An isoleucine set between a leucine and a glutamate, on a helix where greasy and acidic side chains mingle, is the most distinctive residue of this site. The target is an S1 motif domain-containing protein from Paenibacillus, possibly a single domain of it, and the binder is an 87-residue helical minibinder. All structures and binding effects here are computed, and none is measured in a laboratory.

Target sequence: MQYIKSLFEDEIYYFELDDQRVAYRQIVIAEGQSKVSIAPDFMLAEKEVDFEPDEQIGLIEFEIIWESAISSYRKQWDYYKQQYLPGDSVTGILRMFYPQGCLIQLNEHVYAIADTTTLPEQMNGQPIGVGLTVTGIVSGYDEQNLWVQLDQCTIHS

Starting binder: SEREKINRIVSNLQFREIIEQLEYIEPLVEAGEEVYEELEDDDDIEEVVEDALREFLEEQGLDEDEYFDEFFELFVMLMRILKRLKQ

The predicted pose of the binder on its target:
């Protein structure tokens, strides 16, 4: 992963990018407000991020800005994650596709992530689409993105 | 809804406080990395940060009475991030 900071039209953009320059996390700062790539904003670049003009930054600087931007959501996350224990069977609605996988809404406040490679095998060639019902087993938590992790997912129409 | 707008404003106010300290983030990271290199596994992070922060504020020319609490939260966050990433 590489981390960049870019000034664009009086906004400050922070990105976590892979080797193909696909954005995994994003923070946008404008007029003392921020938007992030996770709930509630879901603001993430959909295409490869150009570097002009940009500055390479360290992981630690990115993490401080990220944790500061999401700190107000972590209190609710700590409460809600306790309702989804490892081994639990849960059901939700597929809402969007991220580089990390499929984002599944479990309830009004909680999202889960499921590996895309697991889903296609279980669909027998049927296309995966937004709005499908997904059932899976809680395997852990992504504490960076505040997501429940799901394994053994099945799709229902 | 007005409730969703109010919640978003409150969240951004907390981040606004961090934005005011953005010019100090790079030197804060440098100070925290130096402290972390000497940190023992059983050290109390908050105790270590208290001493280092007073030194940091003096070096940056910032009044301790005015800035200690804001930077304390940032410095503790930094040390926890470093500990997590270097495991």
């Amino acid at each position: 992963m590489q981390y960049i900071k870019s000034l664009f039209e009086d906004e400050i953009y922070y990105f976590e990018l892979d080797d193909q320059r696909v954005a995994y996390r994003q923070i946008v700062i404008a007029e003392g407000q921020s938007k992030v790539s996770i709930a509630p904003d879901f603001m993430l670049a959909e295409k490869e991020v150009d570097f002009e003009p940009d500055e390479q930054i360290g992981l630690i600087e990115f993490e401080i800005i990220w944790e500061s931007a999401i700190s107000s959501y972590r209190k609710q996350w700590d409460y809600y994650k306790q309702q989804y224990l490892p081994g639990d069977s849960v059901t939700g609605i597929l809402r969007m596709f991220y580089p990390q996988g499929c984002l599944i809404q479990l309830n009004e406040h909680v999202y889960a992530i499921a590996d895309t490679t697991t889903l296609p095998e279980q669909m027998n060639g049927q296309p995966i689409g937004v709005g499908l019902t997904v059932t899976g087993i809680v395997s852990g938590y992504d504490e960076q993105n505040l997501w429940v992790q799901l394994d053994q997912c099945t799709i229902h129409s | 809804s007005e409730r969703e707008k109010i919640n978003r404003i409150v969240s951004n106010l907390q981040f606004r406080e961090i934005i005011e300290q953005l010019e100090y983030i790079e030197p804060l990271v440098e100070a925290g990395e130096e402290v972390y290199e000497e940190l023992e596994d059983d050290d109390d992070i908050e105790e270590v940060v208290e001493d280092a922060l007073r030194e940091f504020l003096e070096e940056q020319g910032l009044d301790e009475d005015e800035y200690f609490d804001e930077f304390f939260e940032l410095f503790v966050m930094l040390m926890r991030i470093l500990k997590r990433l270097k495991q």

That isoleucine is the target's Ile60. Mutations are always in the binder, and the residues they contact belong to the target. Each variant is built on and compared with the reference, the best design so far.

The first variant, p.Val29Ile/p.Leu78Val, changes a valine resting on Ile60 and a leucine grazing Ile60 and Ile64. Predicted binding stays about where it was, and the reference stands. Binder Ile29 also reaches Glu61 and Ile64, and Val78 meets Ile64, but losses elsewhere, including packing on target Glu67, may offset this.

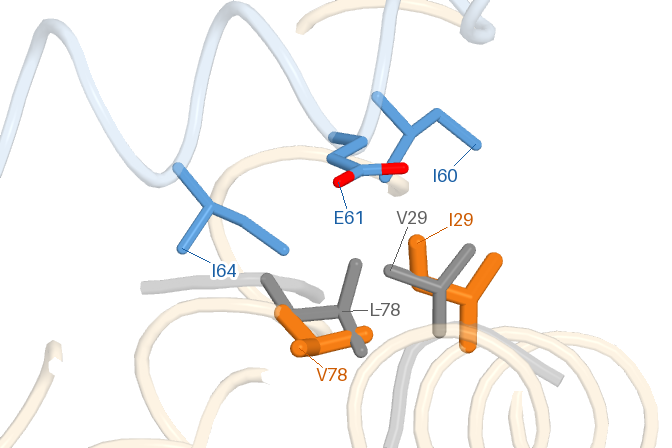
Mutations p.Val29Ile/p.Leu78Val beside Ile60, Glu61 and Ile64, with old side chains gray, new ones orange and target residues blue. Here and below, any dashes link polar atoms that lie close in one sampled model; the text counts only contacts that most of the models share.

In p.Asn12Met/p.Met77Ser, the asparagine lies against Gln33 and the methionine against Glu67 and Ser68. The prediction is that the pair weakens binding. No reliable pose emerges; serine may be too small to replace the methionine's packing.

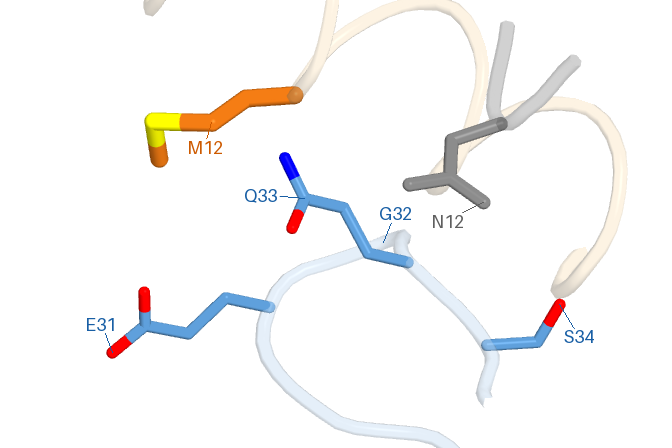
Mutation p.Asn12Met, overlaid on the reference pose near target Glu31 to Ser34.

Next, p.Val10Ala/p.Leu85Ala trims a valine with no stable contact and a leucine touching Leu59. Here the pair raises predicted binding and becomes the reference. Binder Ala85 only brushes Ile60, while Ile81 gains Ile60 and Val29 gains Glu61. Less bulk may let the helices settle, although contacts with target Ser72 and Gln33 are lost.

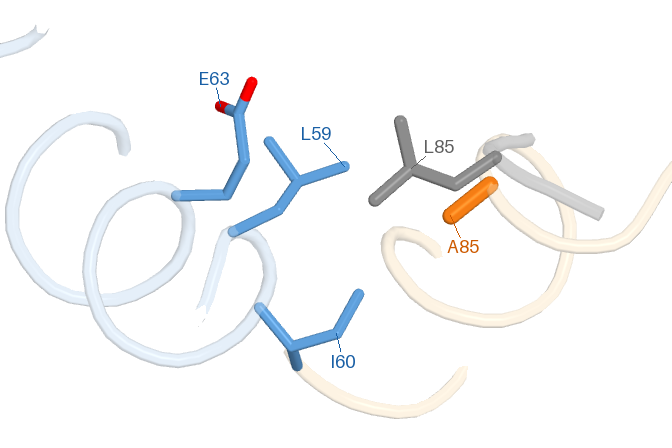
Mutation p.Leu85Ala near target Leu59, Ile60 and Glu63.

With p.Ala10Val/p.Ile18Val, the noncontacting alanine reverts and an isoleucine on Ser68 shortens. In silico, affinity declines relative to the reference. Binder Val18 hardly reaches Ser68, a plausible cost, though the restored Val10 could contribute despite making no steady contact.

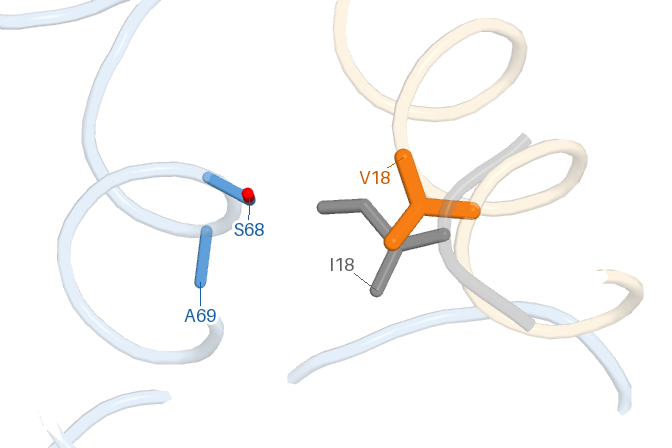
Mutation p.Ile18Val near target Ser68 and Ala69.

Variant p.Glu26Arg/p.Arg54Glu reverses two charges, a glutamate close to the like-charged Glu55 and an arginine with no steady partner. Relative to the reference, it strengthens the modelled association, and both mutations are kept. The pose shifts and binder Arg26 forms salt bridges with Glu55 and Glu61, despite nearby Lys5. Trading repulsion for attraction is the likely reason, since binder Glu54 makes no stable contact.

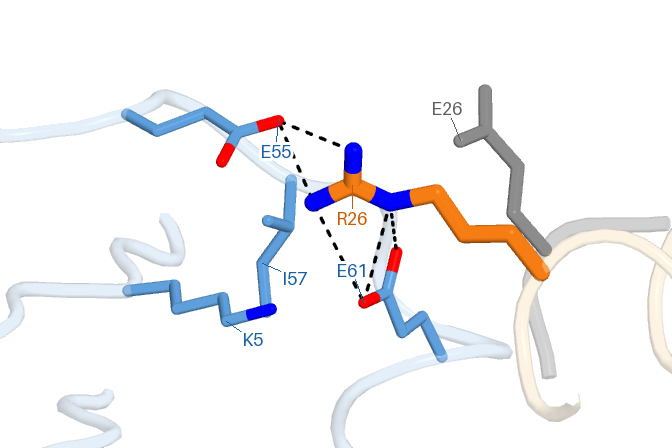
Mutation p.Glu26Arg among target Lys5, Glu55, Ile57 and Glu61.

In the shifted pose, p.Ile18Met/p.Ile19Asn replaces an isoleucine nestled against Ile29, Gly32, Gln33, Ser34 and Ala69, with a backbone hydrogen bond to Gly32, and another that skims Ser68. The substitutions sharply reduce predicted affinity. The binder cannot be placed with confidence, perhaps because a flexible methionine and a polar asparagine poorly replace compact hydrophobic side chains.

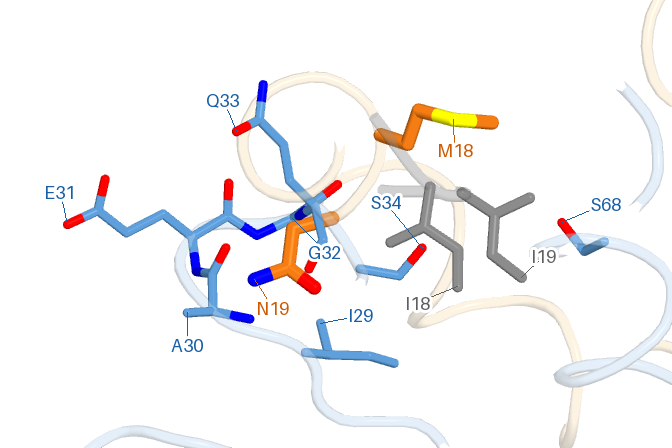
Mutations p.Ile18Met/p.Ile19Asn, overlaid on the reference pose near target Ile29 to Ser34 and Ser68.

Then comes p.Arg16Tyr/p.Ile25Thr/p.Leu78Ile. The arginine pairs with Asp41, packs and hydrogen-bonds with Tyr73, and bonds backbone to backbone with Ser34; the isoleucine touches Ile65, and the leucine grazes Ile60 and Ile64. Computed binding gets much worse. In an altered pose, binder Tyr16 lies on Gly32, Thr25 makes only glancing contact and Ile78 meets Ile64. Losing the arginine's network probably matters.

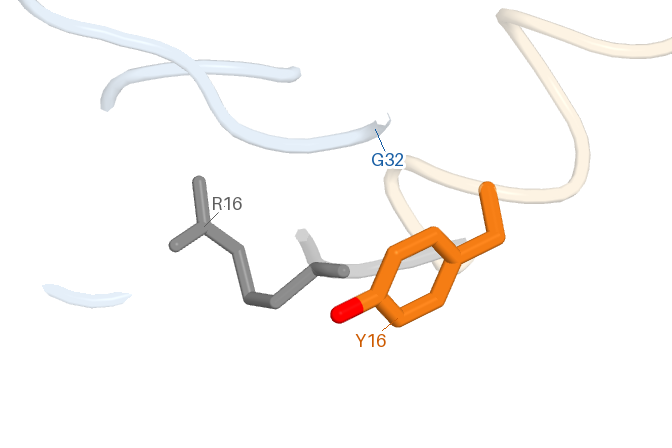
Mutation p.Arg16Tyr near target Gly32, with the old binder overlaid on the new pose.

Variant p.Asn7Arg/p.Leu82His alters an asparagine without a steady partner and a leucine seated on Ile60. The expectation is that it greatly weakens binding. No dependable pose results, and polar histidine plausibly suits the greasy Ile60 poorly.

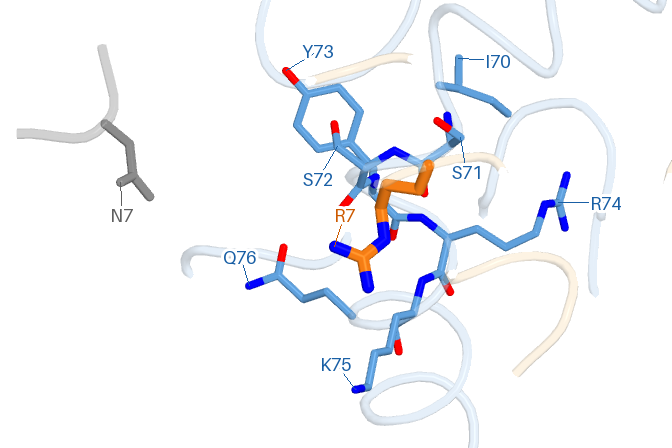
Mutation p.Asn7Arg, overlaid on the reference pose beside target Ile70 to Gln76.

In p.Arg3Ile/p.Asn12Lys/p.Arg16His, only binder Arg16 starts with stable contacts, to Ser34, Asp41 and Tyr73. Here the set lowers predicted binding steeply. The binder docks differently and none of the new residues holds the target, which again suggests that pose relied on the arginine.

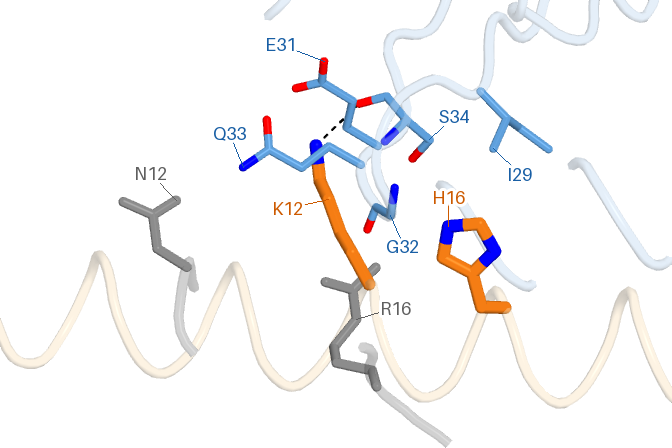
Mutations p.Asn12Lys/p.Arg16His near target Ile29 and Glu31 to Ser34, with the old binder overlaid on the new pose.

Variant p.Arg16Tyr/p.Ile18His changes that same arginine and the isoleucine lodged by Ile29 and Gly32. In silico, affinity falls below the reference. The pose moves, binder Tyr16 finds no lasting partner and His18 merely brushes Ser68, so the rings apparently replace neither the salt bridge nor the packing.

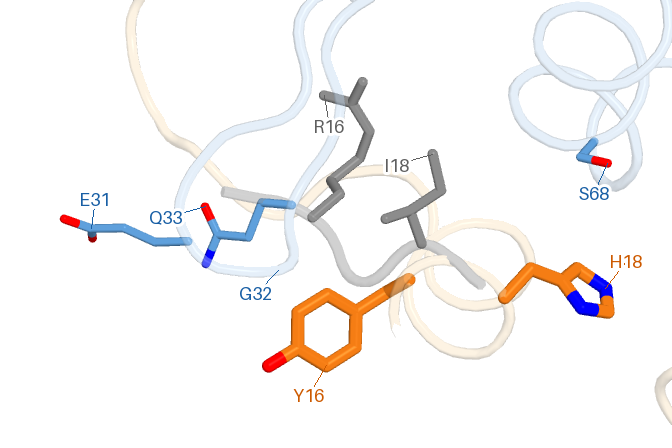
Mutations p.Arg16Tyr/p.Ile18His near target Glu31 to Gln33 and Ser68, with the old binder overlaid on the new pose.

With p.Arg3Met/p.Phe15Arg, a noncontacting arginine changes alongside a phenylalanine that covers Val28, Ala30, Gln33, Ser34 and Lys35. Relative to the reference, the modelled association is far weaker. The pose is uncertain, possibly because a charge is costly to bury here.

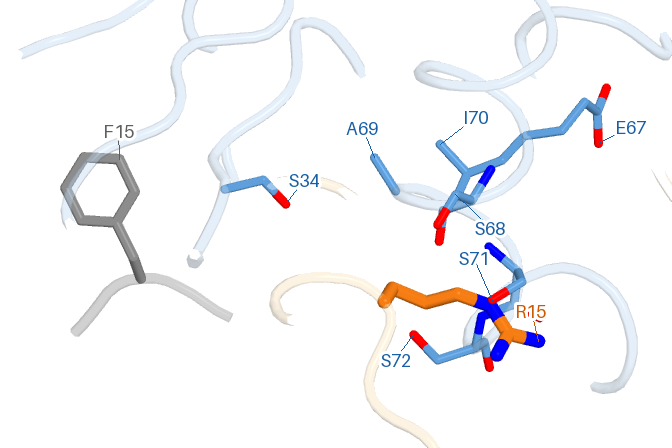
Mutation p.Phe15Arg, overlaid on the reference pose near target Ser34 and Glu67 to Ser72.

Variant p.Arg3Met/p.Phe15Gln gives that same packed phenylalanine a neutral, polar replacement. It also strongly reduces predicted affinity, with no convincing pose. Charge alone therefore seems an incomplete explanation: lost hydrophobic packing fits both results, though the shared p.Arg3Met cannot be excluded.

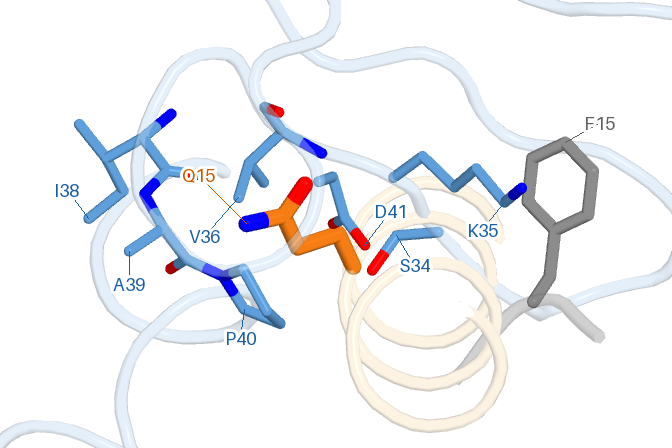
Mutation p.Phe15Gln, overlaid on the reference pose near target Ser34 to Val36 and Ile38 to Asp41.

In p.Phe15Met/p.Arg26Met, methionines replace that phenylalanine and the arginine bridging Glu55 and Glu61. Computed binding gets far worse, and the binder finds no settled placement. Methionine cannot form salt bridges, a likely cost, but the two mutations are not separated.

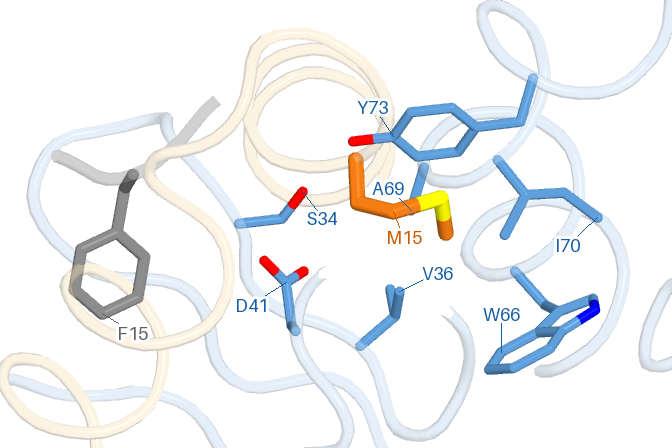
Mutation p.Phe15Met, overlaid on the reference pose near target Ser34, Asp41, Trp66, Ala69 and Tyr73.

Variant p.Asn7Glu/p.Phe15Met/p.Arg80Tyr changes the phenylalanine on Ser34 and its neighbours again, with two residues lacking steady contacts. The prediction is that it greatly strengthens binding, and it becomes the reference. The pose shifts: binder Met15 packs against Ser34, Ser68 and Ala69, Glu7 forms a salt bridge with Arg74 despite nearby Asp78 and Glu143, and Tyr80 has no stable partner. Binder Ile6 also meets Glu67, and the Ala10 backbone hydrogen-bonds to Ser71. Engaging the first helix may explain the gain, and the previous variant's loss now points more toward removal of binder Arg26.

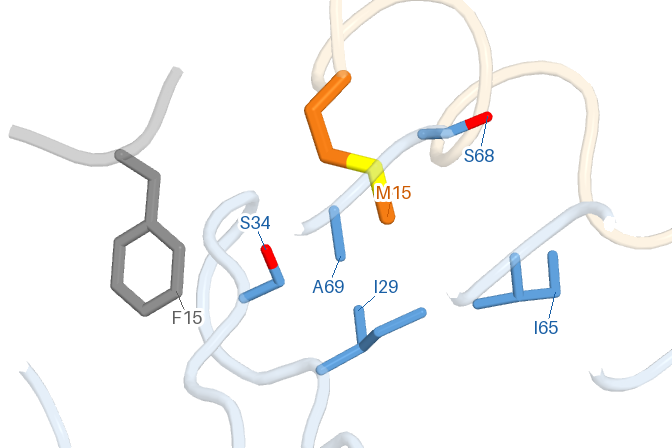
Mutation p.Phe15Met near target Ile29, Ser34, Ile65, Ser68 and Ala69, with the old binder overlaid on the new pose.

Next, p.Leu22Met/p.Arg26Met/p.Arg84Lys replaces a leucine on Ile29, the arginine paired with Glu55 and Glu61, and another paired with Glu63 and Glu67. Here the set lowers predicted binding markedly. Binder Met22 adds Tyr14, but Met26 scarcely touches Glu61 and Lys84 holds nothing steadily. The lost salt bridges probably dominate, and lysine's charge does not preserve those of the longer arginine.

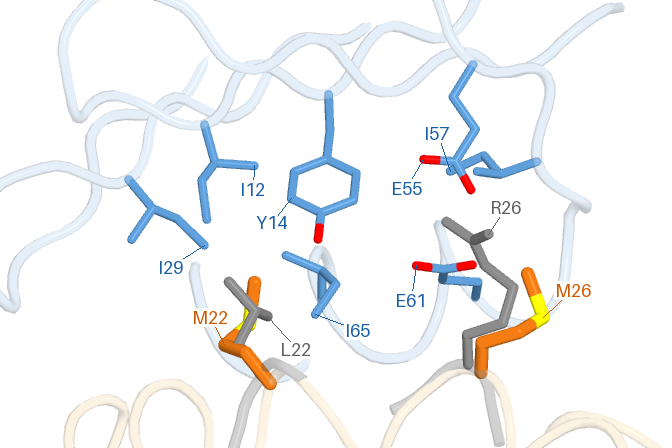
Mutations p.Leu22Met/p.Arg26Met near target Ile12, Tyr14, Ile29, Glu55, Ile57, Glu61 and Ile65.

Variant p.Met15Phe/p.Arg26Asp changes the methionine on Ser34, Ser68 and Ala69 and the arginine at Glu55 and Glu61. In silico, affinity drops relative to the reference. Binder Phe15 keeps the methionine's partners and adds Ile29, whereas Asp26 faces both glutamates, making repulsion the likelier cause.

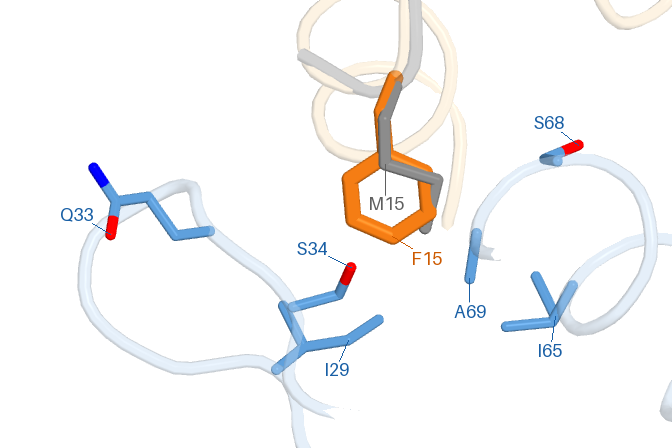
Mutation p.Met15Phe near target Ile29, Gln33, Ser34, Ile65, Ser68 and Ala69.

In p.Glu7Arg/p.Leu22Met, the glutamate pairs with Arg74 and the leucine rests on Ile29. Relative to the reference, the modelled association weakens greatly. Binder Arg7 bridges to Asp78 and Glu143 but sits near the positive Arg74 and Lys81, while Met22 leaves Ile29 for Tyr14 and Ile65. Either change could be responsible, and new salt bridges evidently do not guarantee a predicted gain.

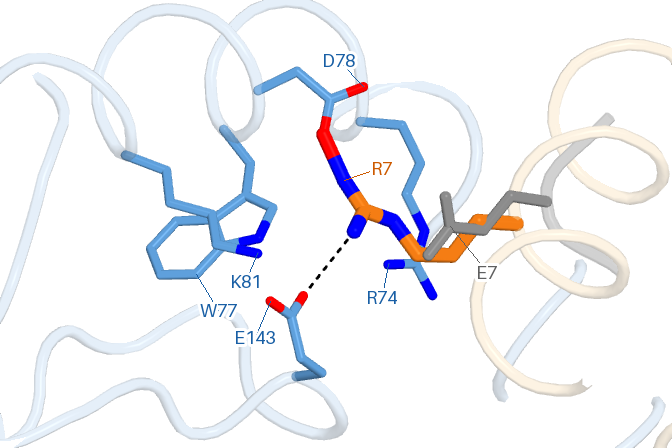
Mutation p.Glu7Arg among target Arg74, Trp77, Asp78, Lys81 and Glu143.

The best design carries p.Asn7Glu/p.Val10Ala/p.Phe15Met/p.Glu26Arg/p.Arg54Glu/p.Arg80Tyr/p.Leu85Ala. It has a confidently modelled interface and is predicted to bind far better than the start.

Final binder: SEREKIERIASNLQMREIIEQLEYIRPLVEAGEEVYEELEDDDDIEEVVEDALEEFLEEQGLDEDEYFDEFFELFVMLMYILKRAKQ

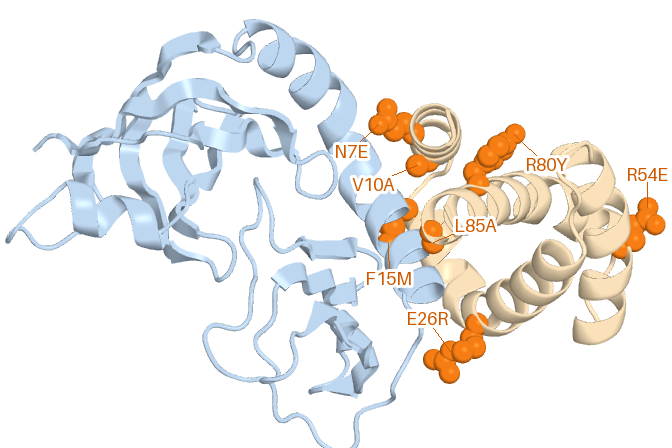
The final complex, with the target pale blue, the binder pale orange and side chains that differ from the start as orange spheres.

The predictions favor a hydrophobic centre bordered by matched charges, although no mutation is tested alone. Binder Val29, Leu78, Ile81 and Leu82 cover the target's Ile60 and Ile64 patch. Binder Ile19 and Leu22 hold target Ile29, and a nonpolar residue at binder position 15, here methionine, lies across target Ser34, Ser68 and Ala69. Around these, the models prefer binder Arg26 for target Glu55 and Glu61, Arg84 for Glu63 and Glu67, and Glu7 for Arg74, with a small Ala10 beside Ser71. Binder Arg16 and Ile18 appear important in an intermediate pose but are not among the final contacts. On this evidence, avoid polar residues at binder positions 15, 19 and 82, neutral or acidic ones at 26, and, more tentatively, arginine at 7, methionine at 22 and lysine at 84.